Target, a DUF5776 domain-containing protein from Bacillales: PRKVKTLVQCDLYNSVDFTEKHKTGGTYPPGTIFTISGMGKTKGGTPRLKTKSGYYLTANTKFVKKI

Starting binder, a nanobody (VHH): EVQLVESGGGLVQPGGSLRLSCAASDYTLSTSAVGWYRQAPGKGREFVAAIDDDGDTYYADSVKGRFTISRDNSKNTVYLQMNSLRAEDTAVYYCAAYDYTYNTKIYWGQGTQVTVSS

Co-folded model of the target and the binder:
Amino acid sequence: PRKVKTLVQCDLYNSVDFTEKHKTGGTYPPGTIFTISGMGKTKGGTPRLKTKSGYYLTANTKFVKKI
Amino acid sequence: EVQLVESGGGLVQPGGSLRLSCAASDYTLSTSAVGWYRQAPGKGREFVAAIDDDGDTYYADSVKGRFTISRDNSKNTVYLQMNSLRAEDTAVYYCAAYDYTYNTKIYWGQGTQVTVSS
């Protein structure tokens, strides 16, 4: 899917590993629209969405919705 | 300094209309996603409408068919046309803008009050 809408407040990360040190500092309210340019995975296989800016967003469907 | 300024709020009777504006300085809205959010007293901030950098529009179910978001690139301004207003639309309305490129920052306006009351 090319675009998603956040369902909850979400952060962007500069890595597939969602730790505090990888937070970009950007936080986005529910309803934020992101264009997805690709996918990534953690070492454990957890998928991540790669946004148009090259940063990563959760792929959890409880937190984002395909639109 | 990036600034977003909302205007067009006011007091209006149920069934009335208002047009909100979100004008940007030191920031280009034509290449950004822009959203409108609202916050009623004692409630959290709620998504209303958005226009993305491709020009696609999105609406909360509660406002579909009544509100229209649009963008005028020549004025670096985004509008929210609000028709058929109801008491439950009463809130402070905020615009927010963000750019997908190298900027992860979201910019917020200070808000404009909309009051729908007889």

The target site combines strand residues K3, L12, G31 to T35 and Y55 with loop residues T24 to P30, K52, S53 and I67. The binder's CDR2 forms salt bridges to target K3 and K52, its CDR3 lies against the aromatic and aliphatic surface around target Y28 and I33, and its framework covers target P29 and G31. Numbering is sequential along each chain, not by an antibody scheme.

All structures here are computed, so every effect on binding is a prediction rather than a measurement. Each design makes changes to the parent, the best binder so far, which is initially the starting sequence.

## Design 1

Problem: Would I regret ordering I106T, as far as binding goes?

Solution: Probably; predicted binding gets much worse. In the parent's CDR3, I106 rests on target Y28 and P29. Threonine is smaller and more polar, so it may cover those rings less well in this version of the loop. The variant has no reliable pose, and the parent stays.

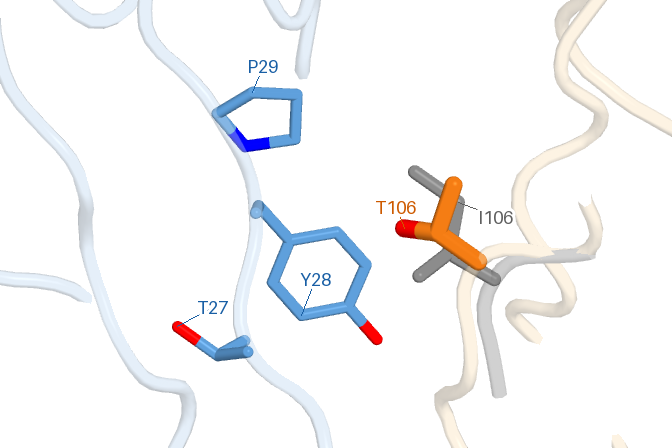
I106T near target T27, Y28 and P29, with the old side chain gray, the new one orange and target residues blue. Throughout, dashed lines are the polar contacts of just the one model drawn; the text counts only contacts that most of the models share.

## Design 2

Problem: Classify predicted binding after D56N/K105E/I106N as increased, decreased or unchanged.

Solution: Decreased. D56N removes a CDR2 charge that pairs with target K3, K105E reverses a charge that grazes target Y28, and I106N puts an amide where a hydrocarbon meets target Y28 and P29. Any could contribute, and the new contacts are uncertain. None is kept.

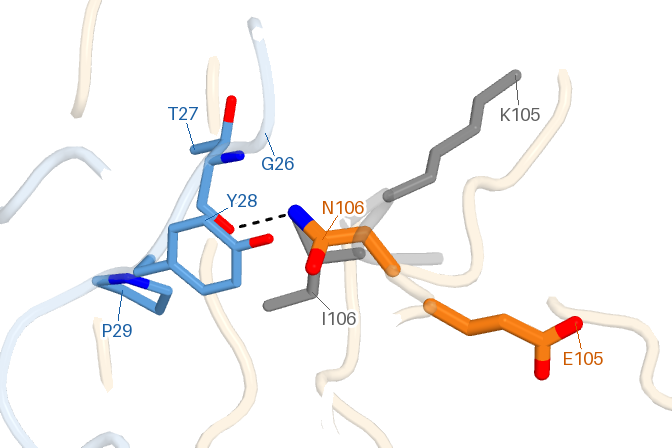
I106N and K105E beside target G26, T27, Y28 and P29.

## Design 3

Problem: Which direction does modeled binding move with D56N/Y58Q/Y102M?

Solution: Sharply downward. Besides giving up the D56 salt bridge, the binder loses the CDR2 ring that lies on target I33 and I67. Y102, in CDR3, only brushes target Y55, so the CDR2 changes are likelier causes, though no dependable pose confirms this. The parent stands.

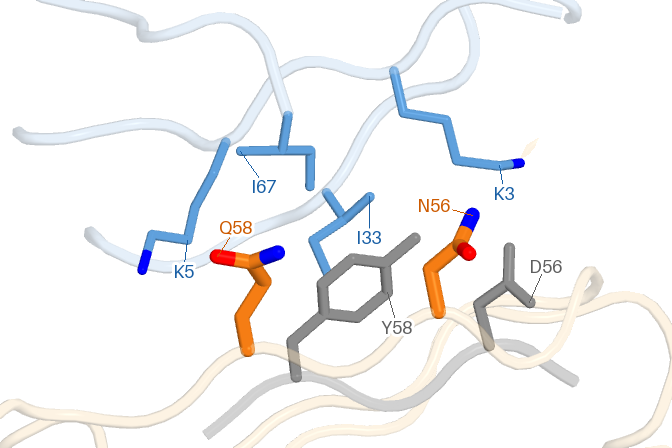
Y58Q and D56N with target K3, K5, I33 and I67.

## Design 4

Problem: If the parent acquires Y98W, where is binding expected to go?

Solution: Far downward, most likely. Y98 in CDR3 sits against target T32 and I33 and hydrogen-bonds to the I33 backbone. Tryptophan is still aromatic, but its larger double ring may not fit. The binder finds no convincing placement, and the change is dropped.

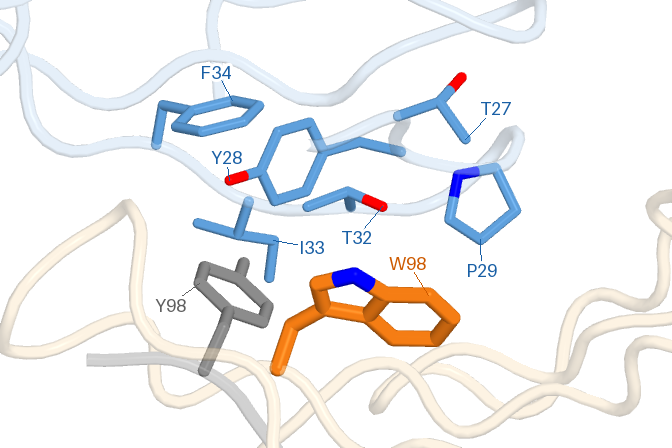
Y98W among target Y28, P29, T32, I33 and F34.

## Design 5

Problem: Is A50L/D56N/Y98W an order I would regret?

Solution: Probably; computed binding is much weaker and the pose is unresolved. A50L enlarges a CDR2 residue that just reaches target I33, and D56N neutralizes a partner of target K3. Since Y98W alone already does badly, this says little about the other two. All are discarded.

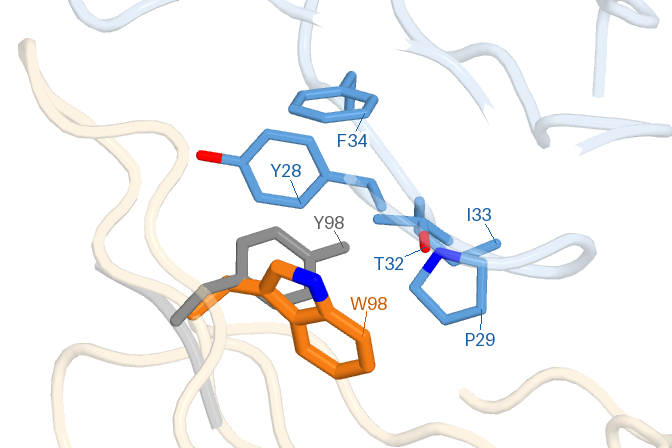
Y98W laid onto the parent's pose, near target Y28, P29, T32, I33 and F34.

## Design 6

Problem: Is predicted binding increased, decreased or unchanged by D54G/D56N/T104S?

Solution: Greatly decreased. Two of the three aspartates around target K3 disappear. In CDR3, T104 contacts target L12, T24 and Y55, and serine lacks its methyl group. Weaker charge pairing and thinner packing are both plausible, but there is no trustworthy pose to inspect. The parent remains.

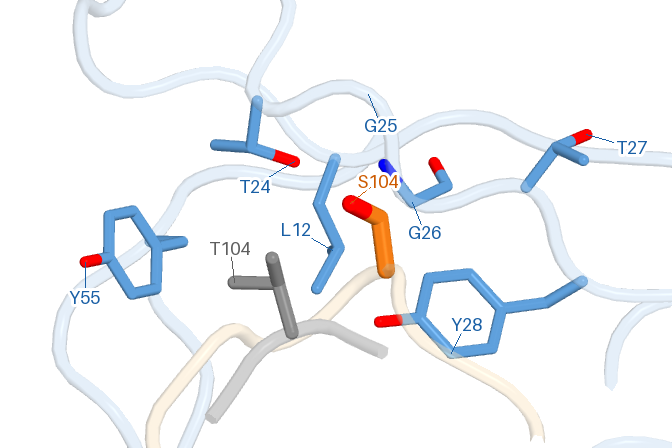
T104S laid onto the parent's pose, near target L12, T24, Y28 and Y55.

## Design 7

Problem: Which way does A33I/Y100L/T104G move computed binding?

Solution: Steeply downward, with no settled pose. Binder Y100, in CDR3, hydrogen-bonds to the backbone of target I33 and F34 and lies against F34, T35 and K52. Leucine's side chain cannot make such bonds, and glycine removes the packing at 104. Binder A33, in CDR1, has no consistent contact to lose. The set is rejected.

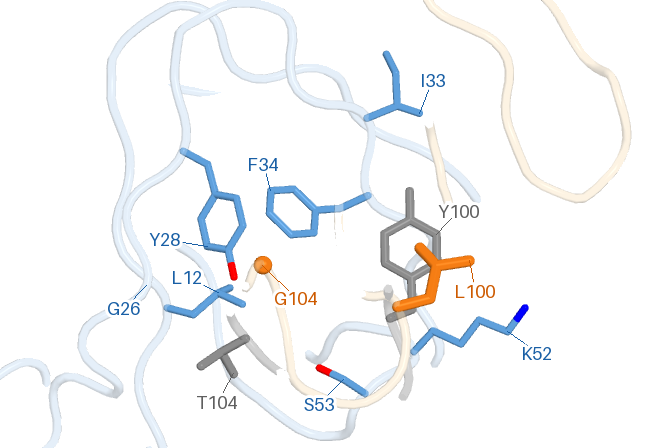
Y100L and T104G laid onto the parent's pose, with target L12, Y28, I33, F34, K52 and S53.

## Design 8

Problem: Suppose the parent takes on A50M/Y100S/T104I. What happens to predicted binding?

Solution: It most likely falls. Serine keeps a hydroxyl at 100 but is probably too short to reach the backbone of target I33. Methionine adds bulk near that same target residue, and isoleucine adds it near target L12 and Y55. With the pose in doubt, their effects cannot be separated. Nothing carries forward.

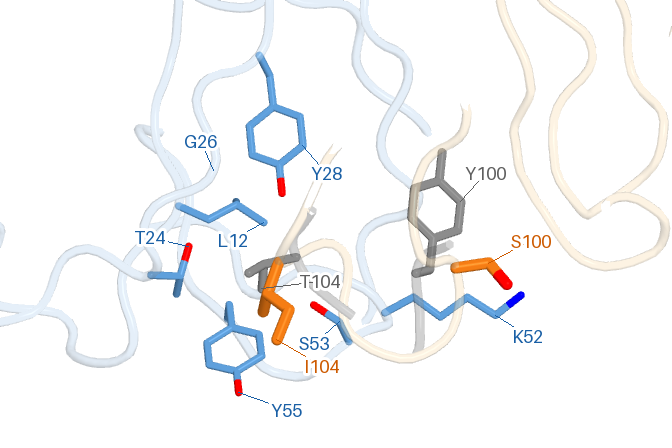
T104I and Y100S near target L12, T24, Y28, K52, S53 and Y55.

## Design 9

Problem: Would ordering D54G/Y98F/T104P be a cause for regret?

Solution: Probably; modeled binding gets worse. D54G removes a salt bridge to target K3, Y98F removes the hydroxyl suited to bonding with the target I33 backbone, and T104P stiffens CDR3. No firm pose shows which matters. The parent is retained.

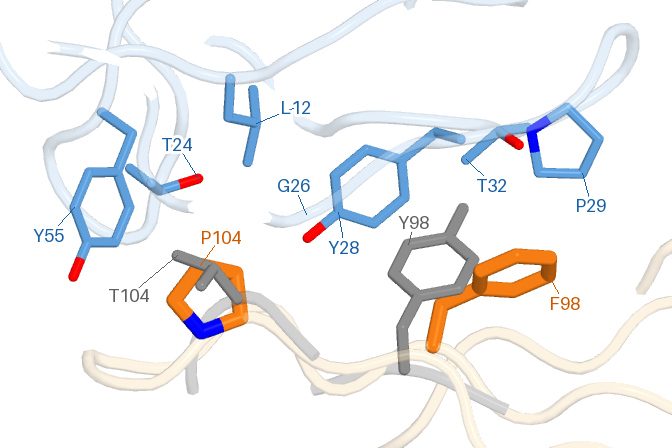
T104P and Y98F with target L12, T24, Y28, P29, T32 and Y55.

## Design 10

Problem: Classify the expected effect of Y98F/T101K/I106Y on binding.

Solution: Strongly decreased. Position 98 again loses its hydroxyl, a long lysine replaces a CDR3 threonine that skims target S53, and a bulky tyrosine replaces the isoleucine on target Y28 and P29. Crowding is possible, but the pose is too uncertain to tell. These changes are set aside.

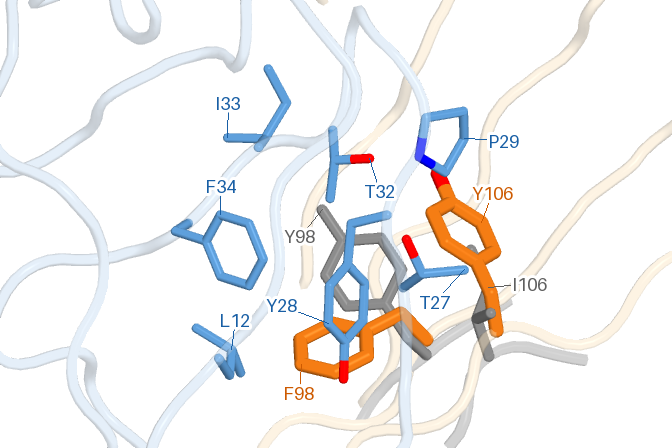
I106Y and Y98F near target T27, Y28, P29, T32 and I33.

## Design 11

Problem: In which direction does Y98F/Y100K/T104P shift predicted binding?

Solution: Upward, and this becomes the parent. F98 gives up target I33 and now lies against target Y28, P29 and T32. K100 loses tyrosine's contacts with target T35, K52 and S53, but packs against target Y28 and F34 and keeps a hydrogen bond to the I33 backbone. Lysine suits this role, with a hydrocarbon stem to lay along rings and a donor at its tip. P104 leaves target L12, stays on T24 and Y55, and makes its backbone bond with G26 instead of Y28.

Elsewhere, binder Y37 gains a hydrogen bond to the target P30 backbone, the binder D99 backbone gains one to target Y28, and binder T101 gains one to target S53. Binder I106 comes off target Y28. CDR3 appears to resettle as a unit. Design 9 also contains Y98F/T104P, so that pair's value seems to depend on having K100, keeping D54, or both.

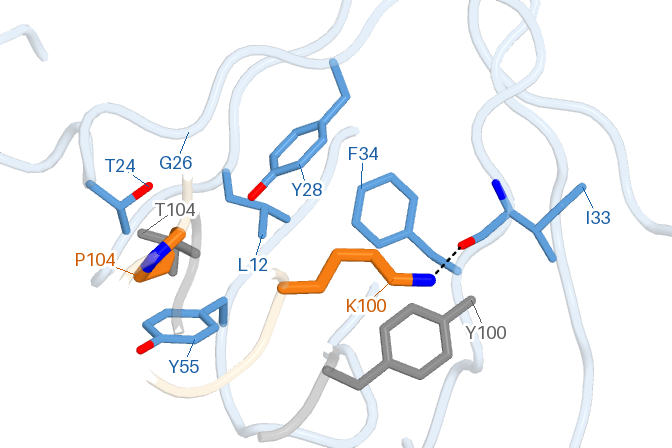
Y100K and T104P among target T24, G26, Y28, I33, F34 and Y55.

## Design 12

Problem: If the parent picks up F98D, where does modeled binding head?

Solution: Far downward, most likely. Of the target residues F98 covers, Y28, P29 and T32, aspartate reaches only Y28. Binder T101 also loses its hold on target S53. A short, charged side chain is probably a poor fit for this largely nonpolar patch. F98 stays.

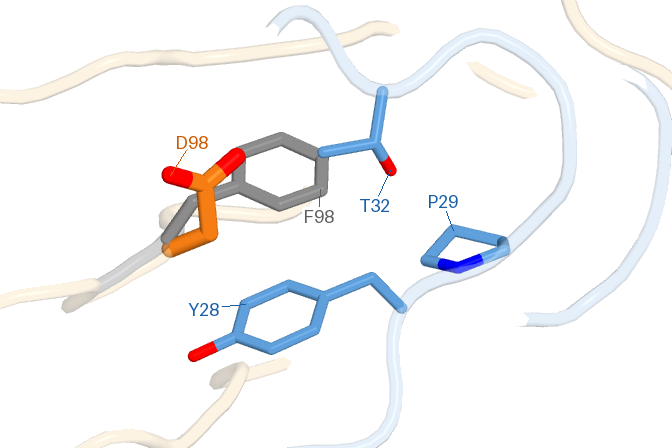
F98D beside target Y28, P29 and T32.

## Design 13

Problem: Judging by binding, would I regret Y58V/F98Q/I106F?

Solution: Probably; predicted binding drops steeply and no credible pose emerges. The parent's Y58 hydrogen-bonds to target K3 and covers I33 and I67, a double role that valine cannot fill. F98Q removes another ring from the interface, while I106F adds bulk by target P29. The blame cannot be divided, and the parent holds.

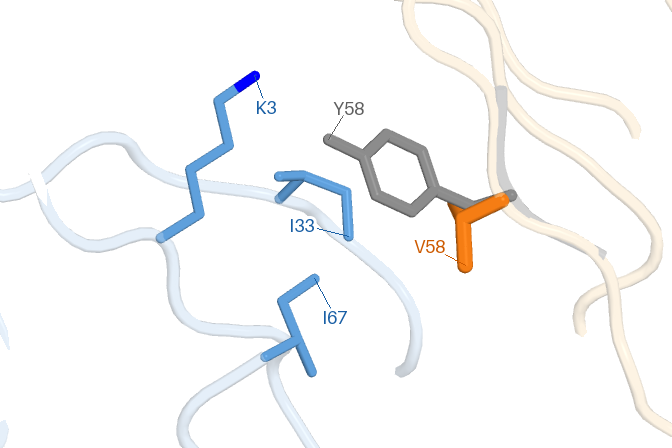
Y58V laid onto the parent's pose, with target K3, I33 and I67.

## Design 14

Problem: Does D52Y/T101S/P104T leave computed binding increased, decreased or unchanged?

Solution: Greatly decreased, and the binder docks differently. In CDR2, Y52 trades aspartate's salt bridge with target K3 for packing and hydrogen bonds along target P30 to T32. S101 keeps no stable contact, whereas T101 engages target S53 and Y55. T104 meets target L12, S53 and Y28 in place of T24, G26 and Y55. The new contacts apparently fail to replace the old anchors. None of the changes survives.

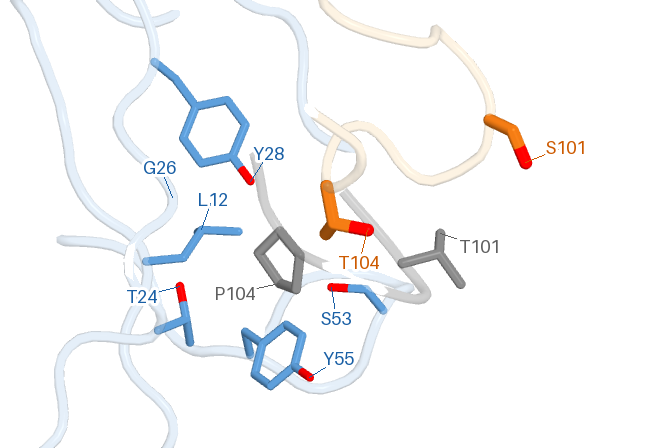
P104T and T101S near target L12, T24, G26, Y28, S53 and Y55.

## Design 15

Problem: Which direction does predicted binding take with P104Q?

Solution: Sharply downward. Glutamine still touches target T24 and Y55 and hydrogen-bonds to T24 and Y28, and binder I106 regains target Y28. However, the backbone bond to target G26 goes, as do binder T101's links to target S53 and Y55. Proline's rigidity may hold this CDR3 in a shape worth more than the added bonds. P104 is kept.

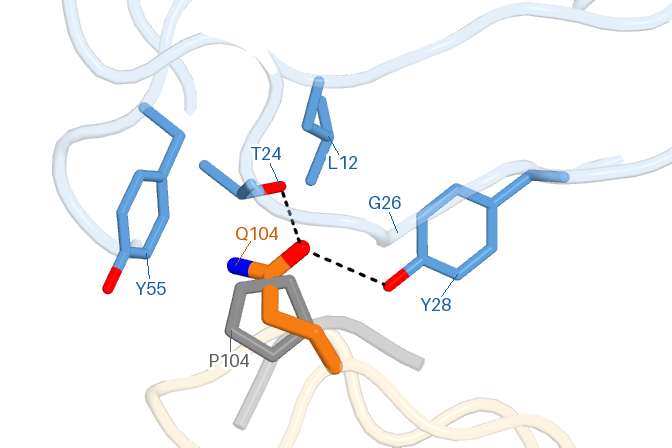
P104Q with target L12, T24, G26, Y28 and Y55.

## Design 16

Problem: Were the parent to acquire D56M/D99T/T101D, how would binding be expected to move?

Solution: Far downward, most likely. Methionine cannot form D56's salt bridge with target K3. D99 bonds to target Y28 through its backbone, which a branched threonine might reposition, and T101D puts a charge beside target S53. Lacking a secure pose, these remain guesses. The parent is unchanged.

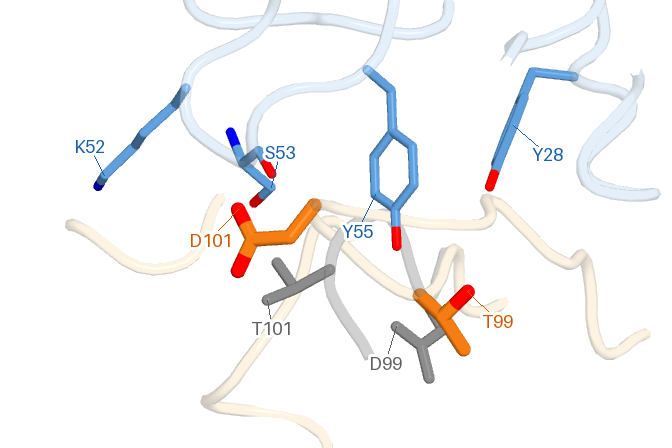
T101D and D99T laid onto the parent's pose, near target Y28, K52, S53 and Y55.

## Design 17

Problem: Is T101S/Y102K/K105R something I would regret ordering?

Solution: No, it improves predicted binding, and all three CDR3 changes pass into the new parent. S101 keeps the backbone bond to target Y55 but lets go of S53. K102, like the tyrosine, only grazes target Y55, and R105 retains lysine's backbone bond to target Y28. These contacts do not explain the gain. They do suggest that losing target S53 is not by itself what hurts designs 12 and 15.

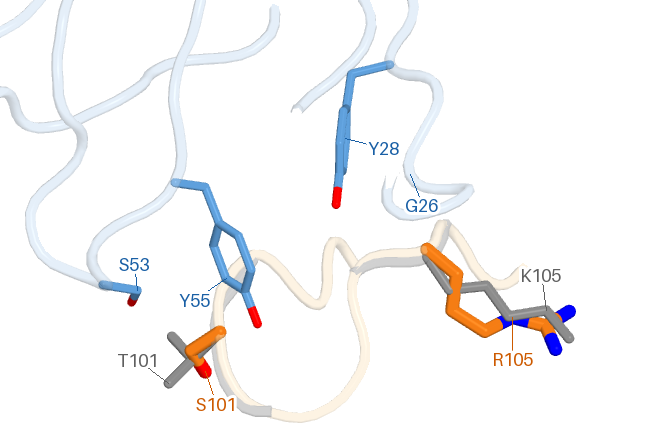
T101S and K105R beside target G26, Y28, S53 and Y55.

## Design 18

Problem: Classify the modeled effect of I106T on the current parent's binding.

Solution: Increased, and the change is kept. T106 exchanges isoleucine's packing on target P29 for a hydrogen bond to the target T27 backbone, and binder D52 gains contact with target I33. The same change does badly in design 1, where I106 also covers target Y28. Now that F98 and K100 pack on that ring, position 106 is plausibly free to take a polar role.

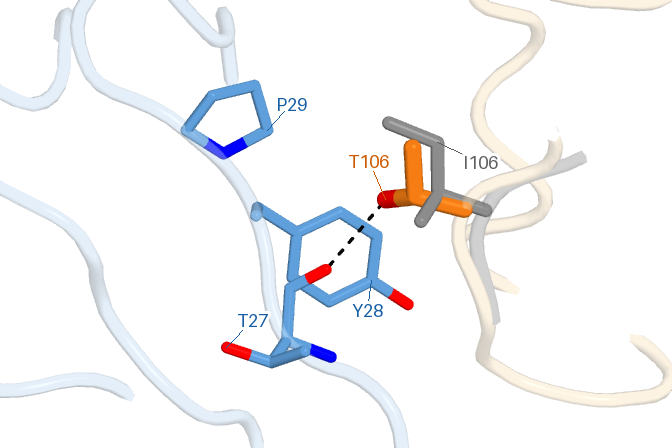
I106T next to target T27, Y28 and P29.

## What the target wants

The best binder is design 18, which carries Y98F/Y100K/T101S/Y102K/T104P/K105R/I106T. It is predicted to bind far better than the start, and its modeled interface is confident.

Final sequence: EVQLVESGGGLVQPGGSLRLSCAASDYTLSTSAVGWYRQAPGKGREFVAAIDDDGDTYYADSVKGRFTISRDNSKNTVYLQMNSLRAEDTAVYYCAAFDKSKNPRTYWGQGTQVTVSS

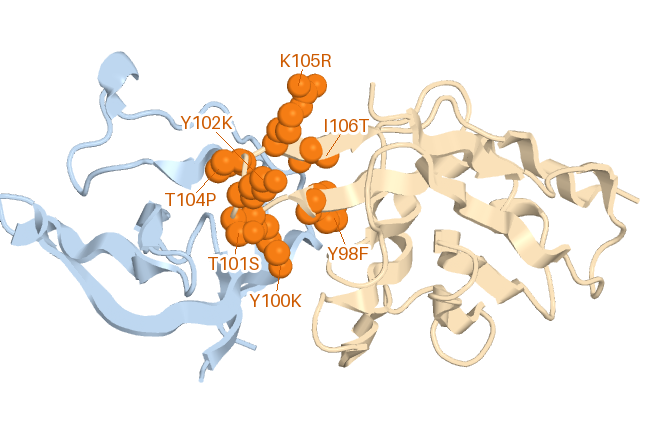
The whole final complex, with the target pale blue, the binder pale orange and side chains that differ from the start as orange spheres.

The predictions favor an acidic CDR2, with D52, D54 and D56 around target K3, D53 paired with target K52, and tyrosine at 58 over target I33 and I67. Every design that removes an acid near target K3 fares worse, although none tests that loss alone. Framework residues Y37, F47 and W108 supply aromatic cover for target P29 and G31.

In CDR3, they favor a combination: phenylalanine at 98 on target Y28, P29 and T32, a long donor such as lysine at 100 reaching the target I33 backbone, and proline at 104 against target T24 and Y55. The binder backbone at 99, 101 and 105 bonds to target Y28 and Y55. Threonine at 106 is favored only in the remodeled loop.

The predictions argue against tryptophan or aspartate at 98 and glutamine in place of P104, each in the parent where it is tried. They also warn against assuming that added hydrogen bonds will help, or that a change will behave the same way once its neighbors are different.